# A nanobody against an RxLR effector from Phytophthora parasitica

The target, an RxLR effector protein from Phytophthora parasitica: MSKILRDLDDADEILSLYERFKPQLKALFPDFEDGMDVVRFTQMAQNAHVKEDQKLLAISAYTKYWFTKHPEVRV

The starting nanobody, numbered sequentially along its chain: QVQLQESGGGLVEAGGSLRLSCLGSGLYSSFPLVGWFRQAPGKEREFVASIWWVDGDTNYADSVKGRFTISRDNAKNTVYLQMSSLKPEDTAVYYCAGYSPLIGTVWGQGTQVTVSS

All structures and binding effects described here came from computer predictions, and none should be taken as an experimental result.

## The loops facing the target's helices

We begin with S30H+W52D, a mutant that was predicted to be harmful. In the starting design, our baseline, S30 in CDR1 lay against the target's L56, and W52 in CDR2 rested on the target's T63 and K64. The mutant could not be placed on the target with confidence, so there were no new contacts to inspect. Trading a broad aromatic ring for a small charged group may have been costly, but with both mutations arriving together we could not assign blame.

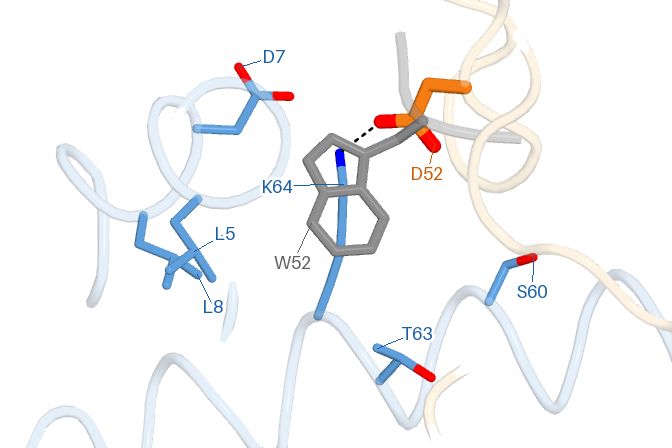
W52D near target residues L5, L8, T63 and K64, with the old side chain in gray, the new one in orange and the target's residues in blue. Throughout, dashed lines are the polar contacts of just the one model drawn; only those that persist from model to model count as bonds in the text.

S30M, tried on the same baseline, was predicted to be harmless, with no real gain either. Methionine met the target's L56 just as serine had. You might expect a longer, greasier side chain to suit a leucine neighbor, but it found no additional partner, and we kept serine.

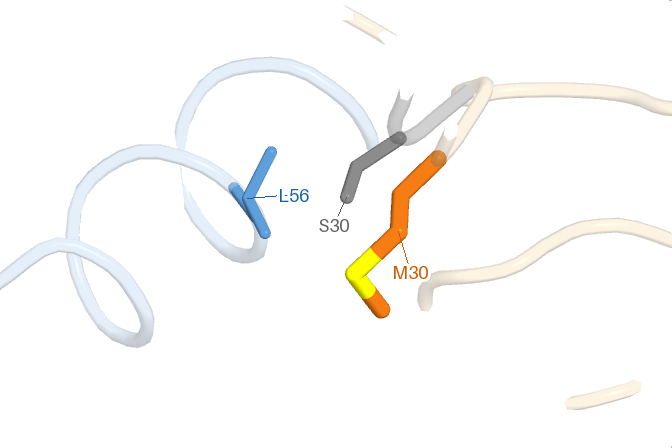
S30M beside the target's L56.

Over in CDR3, the prediction for P101L was that it would be harmful. The proline had nestled against the target's V38, T42 and T63, and with leucine the complex had no reliable arrangement. Proline is compact and restricts its own backbone, so leucine may have crowded the site, loosened the loop, or both.

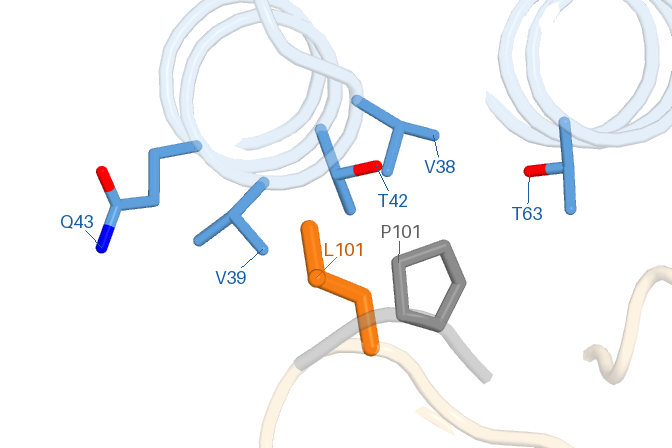
P101L laid onto the baseline's pose, with target residues V38, V39, T42, Q43 and T63.

## CDR1 and the target's N-terminal loop

Next came L33I, and it was predicted to be very helpful. The leucine in CDR1 had made no lasting contact with the target, whereas isoleucine settled against I4 and L5 in the target's N-terminal loop. Contacts appeared elsewhere too: the binder's F37 met the target's S2, its N59 met R6, and its Y99 reached V75 at the far end of the target chain.

Notice how small the chemical change was: the side chain simply branched closer to the backbone. The gain plausibly reflected this wider engagement of the target's two ends, more than the one side chain. This mutant became the baseline.

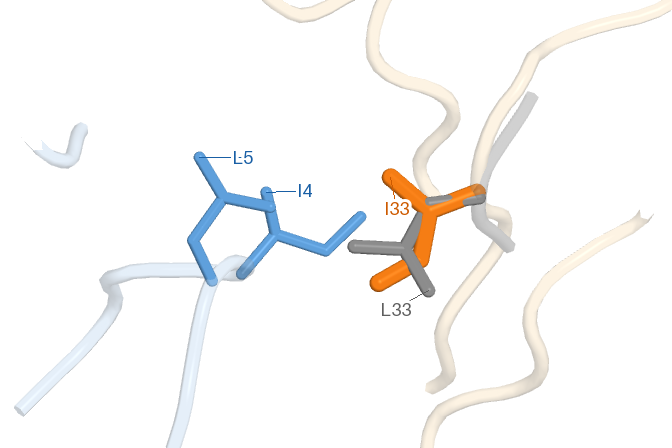
L33I with the target's I4 and L5.

On that new background, S30M was predicted to be harmless and left things about level. Serine had only grazed the target's L56, and methionine made firmer contact with it. The binder's Y99 also picked up the target's L5, and its P101 picked up T63. Those additions brought no clear advantage, so the baseline stood.

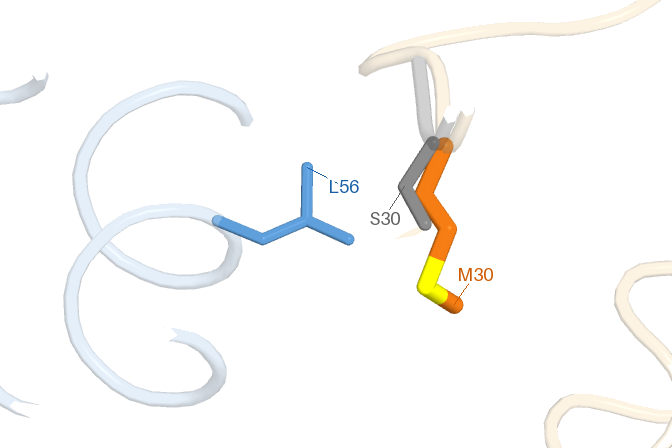
S30M and the target's L56 in the L33I background.

We then come to P32V+I103S, a pair predicted to be helpful. In CDR1, P32 had touched the target's S60 and T63 and made a backbone hydrogen bond to S60. Valine gave up that bond, kept both neighbors and added the target's I59, a natural partner for a branched hydrocarbon. Position 103, in CDR3, had no persistent contact as either isoleucine or serine.

CDR2 adjusted as well. Its V54 gained the target's L56 but lost a backbone hydrogen bond to S60, while W53 let go of L56 and W52 let go of L8. Better nonpolar packing at position 32 was a reasonable explanation, though neither mutation was tested alone. Both were carried into the baseline.

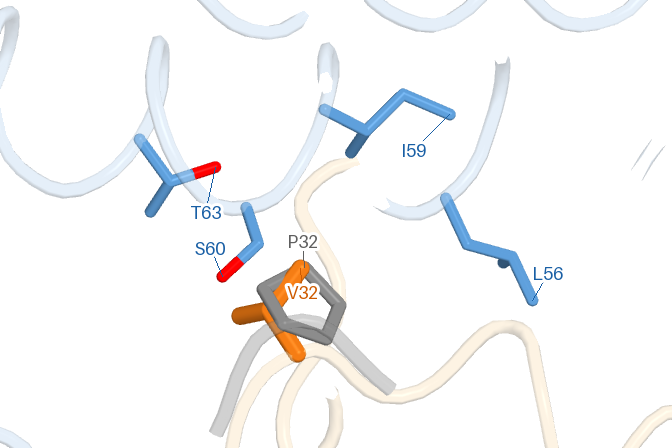
P32V among the target's L56, I59, S60 and T63.

With those in place, S30M once more came out as harmless in the prediction, making no appreciable difference. Serine by now had no regular partner, and methionine merely brushed the target's Q46, while the binder's W52 regained the target's L8. Position 30 seemed to sit at the rim of the interface, where either side chain would do. Serine stayed.

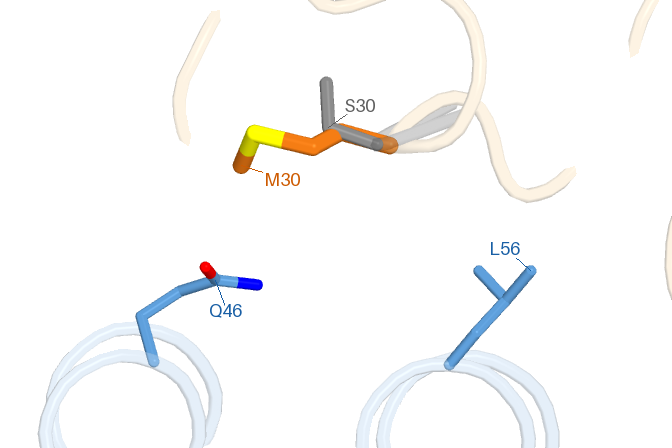
S30M with the target's Q46 and L56.

What about going back, with I33L? The reversal was predicted to be harmless, roughly matching the baseline. Leucine now lay against the target's I4 and L5 as isoleucine did, and the binder's W52 and P101 added contacts with the target's L8 and I59, respectively.

That qualified the earlier lesson. Once P32V+I103S was present, either isomer could reach the N-terminal loop, so isoleucine's advantage apparently depended on its surroundings. The baseline kept I33.

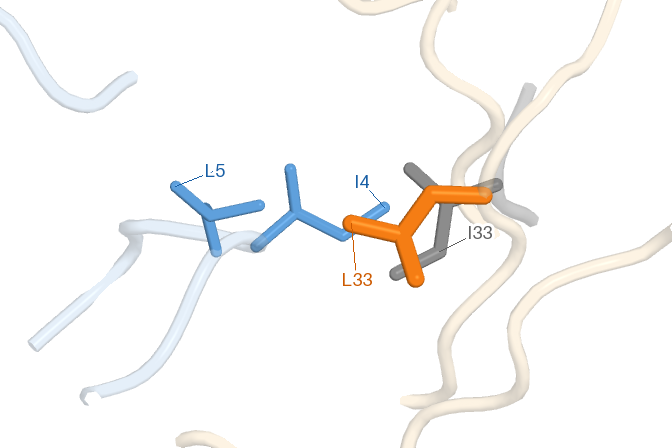
I33L against the target's I4 and L5.

G35K, a little further along the chain, was predicted to be very harmful. The binder's glycine had made only glancing contact with the target's I4. Lysine reached the target's V75, touching it and hydrogen bonding to its backbone, but the binding pose shifted. The binder's I33 lost the target's I4 and L5, and its F37 lost S2. Glycine probably left room for the N-terminal loop, and a new hydrogen bond was poor compensation for disturbing that fit.

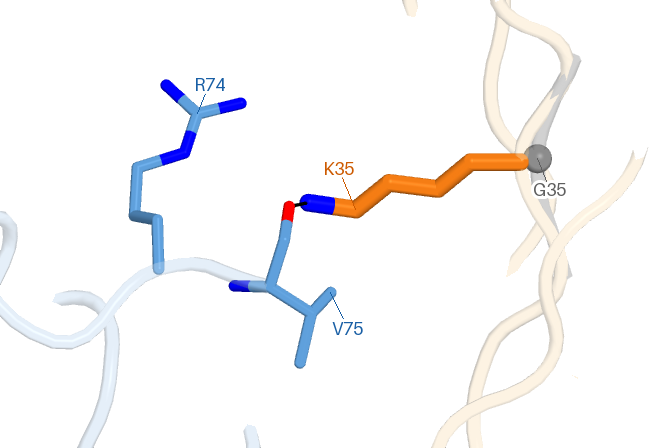
G35K with the target's R74 and V75, the old binder laid onto the new pose.

## CDR3 and CDR2 on the helical surface

Returning to CDR3, P101M was predicted to be severely harmful. In the baseline, proline sat against the target's V38 and T42; with methionine, no dependable pose emerged. Methionine is flexible and nonpolar, yet like leucine it failed to stand in for proline. That suggested the site needed the ring's compact shape or its backbone constraint, beyond simple greasiness.

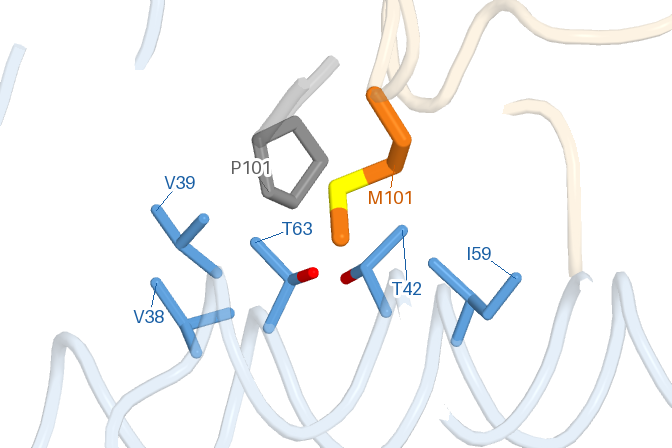
P101M laid onto the baseline's pose, with target residues V38, V39, T42, I59 and T63.

For its neighbor, the mutation was L102F, and the prediction was strongly harmful. Leucine had leaned on T42 and Q43 in a target helix, and phenylalanine left the binder's placement uncertain. Those target residues are polar, but their methyl and methylene groups can support an aliphatic side chain. A larger, rigid ring presumably fitted that surface less well.

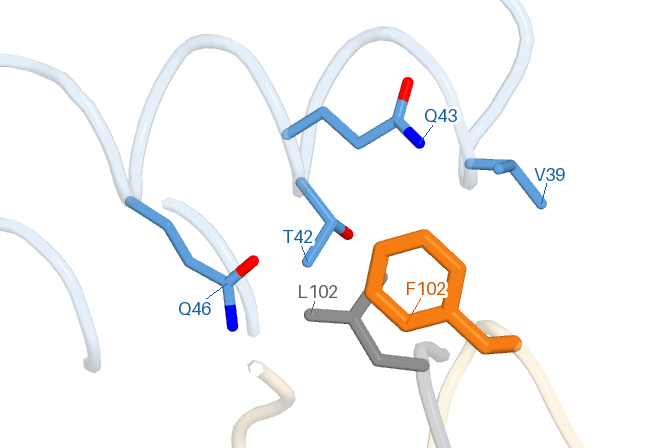
L102F near the target's V39, T42, Q43 and Q46.

In CDR2, W52F was predicted to be harmful, conservative though it looked. Tryptophan had spanned the target's L5, T63 and K64, linking the N-terminal loop to a helix. Phenylalanine held L5 and K64 but dropped T63, and the binder's V32 also lost the target's I59. The smaller ring seemed unable to cover the same ground, so tryptophan remained.

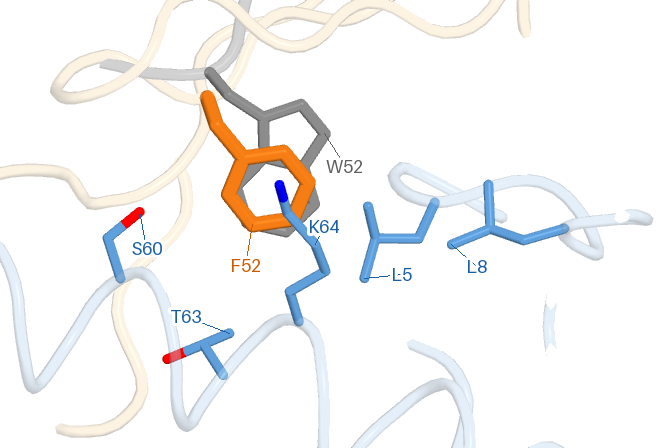
W52F with target residues L5, L8, S60, T63 and K64.

## The binder surface around the target's I4 and L5

The double mutant G35N+Y99D was predicted to be highly harmful. In the baseline, G35 just skimmed the target's I4, while Y99 in CDR3 lay against the target's I4, F67 and V75. The mutant yielded no trustworthy complex. Aspartate put a charge where an aromatic ring had met nonpolar partners, and asparagine added bulk where there had been no side chain. Either could have been responsible.

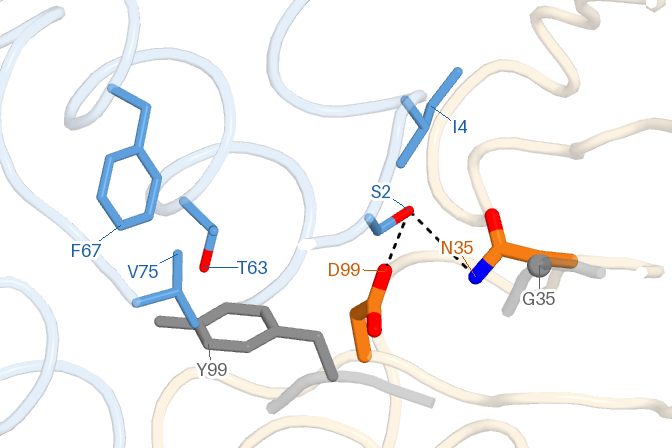
G35N+Y99D with target residues S2, I4, T63, F67 and V75.

Then W52D appeared alone, and it was predicted to be very harmful. Tryptophan's contacts with the target's L5, T63 and K64 gave way to a complex that could not be modelled with any assurance. An acid near a lysine might sound attractive, but the binder's D55 and D57 had been pairing with K64 in the starting design already. Taken with W52F, this suggested that position 52 served mainly as a broad packing surface.

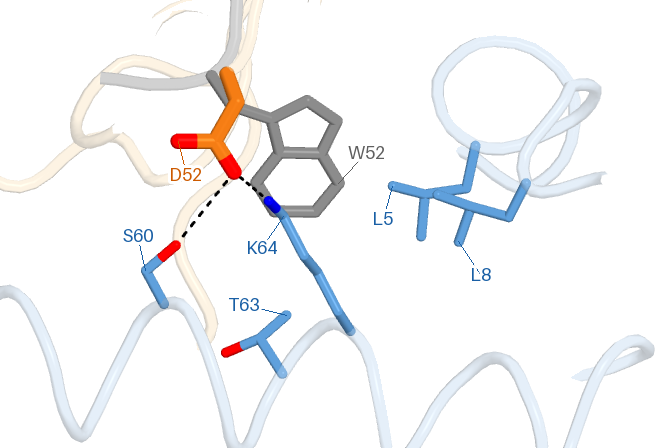
W52D among the target's L5, L8, S60, T63 and K64.

## The edge of CDR2

One residue along, W53M was predicted to be helpful. This tryptophan had touched the target's L56 and L57 at the start, but it had no consistent partner in the current baseline, and neither did methionine. The contact gained lay elsewhere, between the binder's Y28 in CDR1 and the target's L56. Removing an idle, bulky ring may have let the loops settle, although the contacts did not really explain the improvement. M53 joined the baseline.

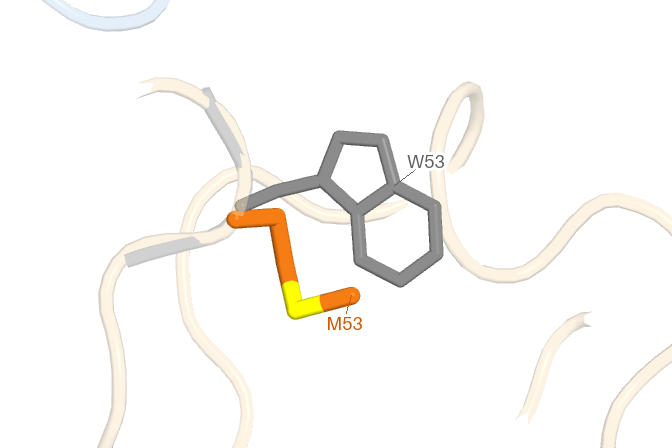
W53M, with no target residue close enough to be drawn.

## Position 35 and the tip of CDR3

On this baseline, G35L was predicted to be harmful. Where glycine had scarcely reached the target's I4, leucine contacted both I4 and V75, which looked like a good nonpolar match. But the binder's I33 lost the target's I4 and L5, and its S29 lost L56. As with lysine, the new side chain appeared to win its own contacts at its neighbors' expense.

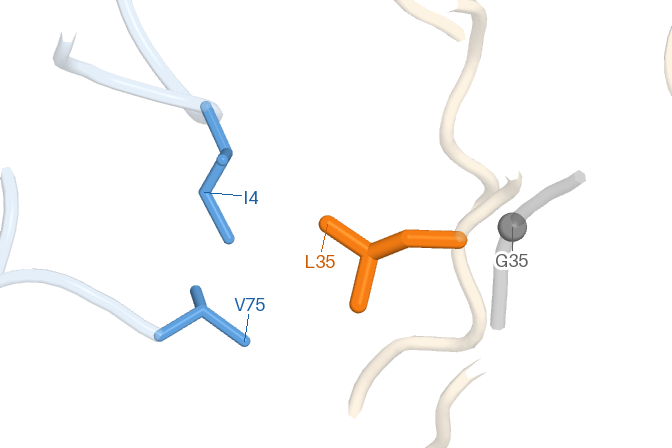
G35L with the target's I4 and V75.

P101Y was predicted to be badly harmful. Proline had been tucked against the target's V38, V39 and T42, and the tyrosine mutant found no convincing way to sit on the target. Leucine, methionine and tyrosine had all fared worse here, consistent with a snug site that suited a small, rigid residue.

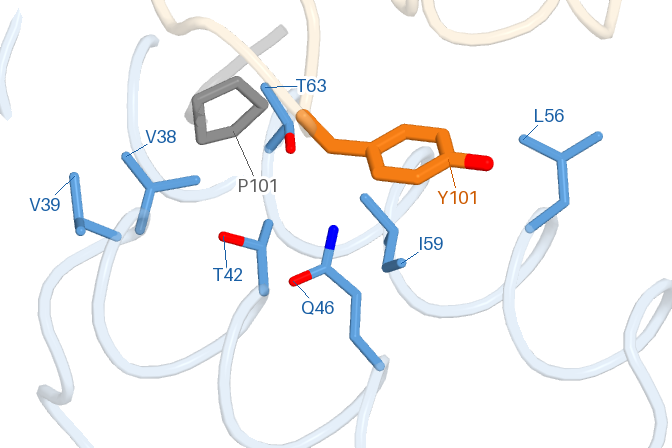
P101Y laid out among the target's V38, V39, T42, I59 and T63.

For A97V+L102P, both in CDR3, the predicted effect was again very harmful. A97 had lightly touched the target's I4, and L102 had rested on the target's T42 and Q43; the mutant's pose was too uncertain to interpret. Valine might have crowded the N-terminal loop, while a second consecutive proline might have bent CDR3 and removed leucine's reach. This mutant could not separate those possibilities.

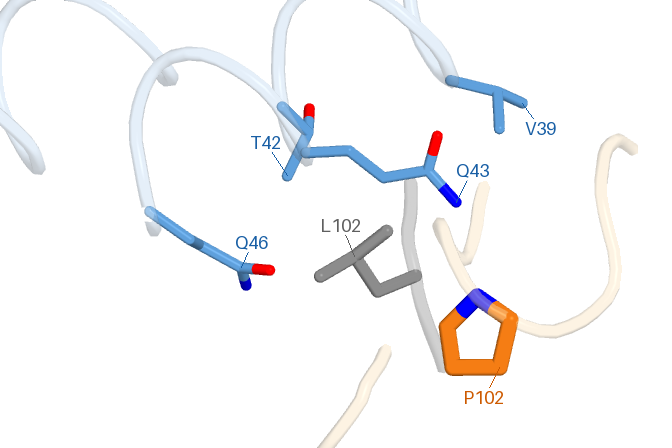
L102P near the target's V39, T42, Q43 and Q46.

G35D was predicted to be strongly harmful. Glycine's faint contact with the target's I4 disappeared, and aspartate found no stable partner. The binder's I33 lost the target's L5, its F37 lost I4, and its R45 lost a backbone hydrogen bond to S2. Basic, nonpolar and acidic side chains had each disrupted contacts with the N-terminal loop, which pointed to lack of space as the shared problem, perhaps aggravated by charge.

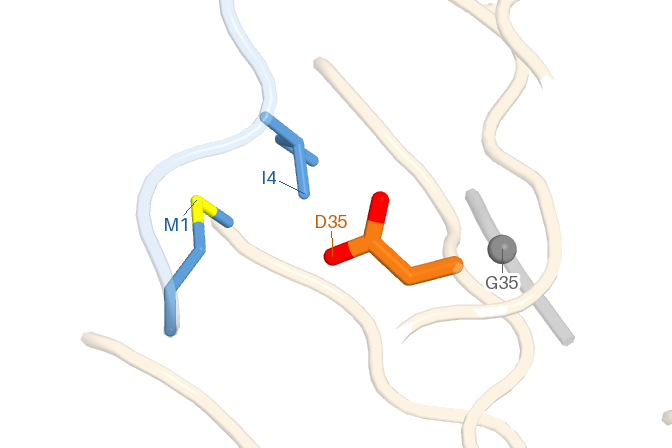
G35D with the target's M1 and I4.

## The whole interface

The best design overall carried P32V+L33I+W53M+I103S. It was predicted to be a large improvement on the start, and its interface was modelled with confidence.

Its sequence was: QVQLQESGGGLVEAGGSLRLSCLGSGLYSSFVIVGWFRQAPGKEREFVASIWMVDGDTNYADSVKGRFTISRDNAKNTVYLQMSSLKPEDTAVYYCAGYSPLSGTVWGQGTQVTVSS

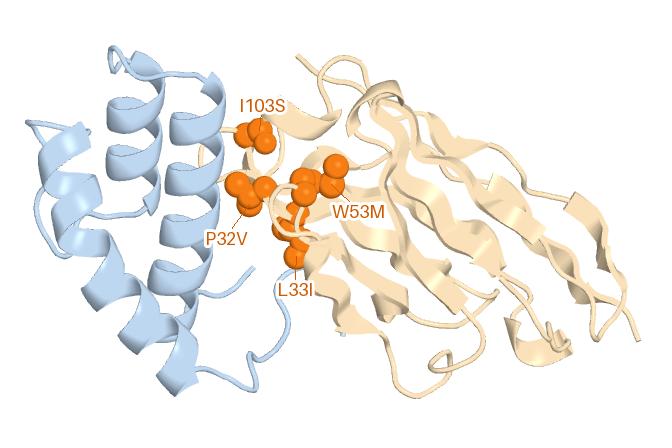
The whole final complex, with the target in pale blue, the binder in pale orange and the side chains that differ from the start as orange spheres.

So what did this target want? The predictions favored a binder that held the target's N-terminal loop and its helices together. On the loop, an aliphatic residue at binder position 33, isoleucine or later leucine, covered I4 and L5, with G35 apparently leaving room. The framework took part: F37 lay along the target's S2, K3 and I4, while R45 and F47 made backbone hydrogen bonds to S2 and M1, and F47 and CDR2's N59 flanked R6. Large aromatics joined the regions, with the binder's W52 spanning L5, T63 and K64 and its Y99 spanning I4, F67 and V75.

On the helices, the predictions favored compact P101 against the target's V38, V39 and T42, and aliphatic L102 against T42 and Q43. The binder's V32 and V54 covered the stretch from the target's L56 to T63, Y28 and S29 bordered L56, and the acidic D55 and D57 formed salt bridges with K64, though of these residues only position 32 was varied. Binder position 30 accepted serine or methionine, and position 53 did better with methionine than tryptophan.

The changes to avoid, by these predictions, were adding a side chain at binder position 35, shrinking or charging W52, replacing P101 with something larger, and putting an aromatic ring at 102, along with any new contact that cost the binder its hold on the target's N-terminal loop.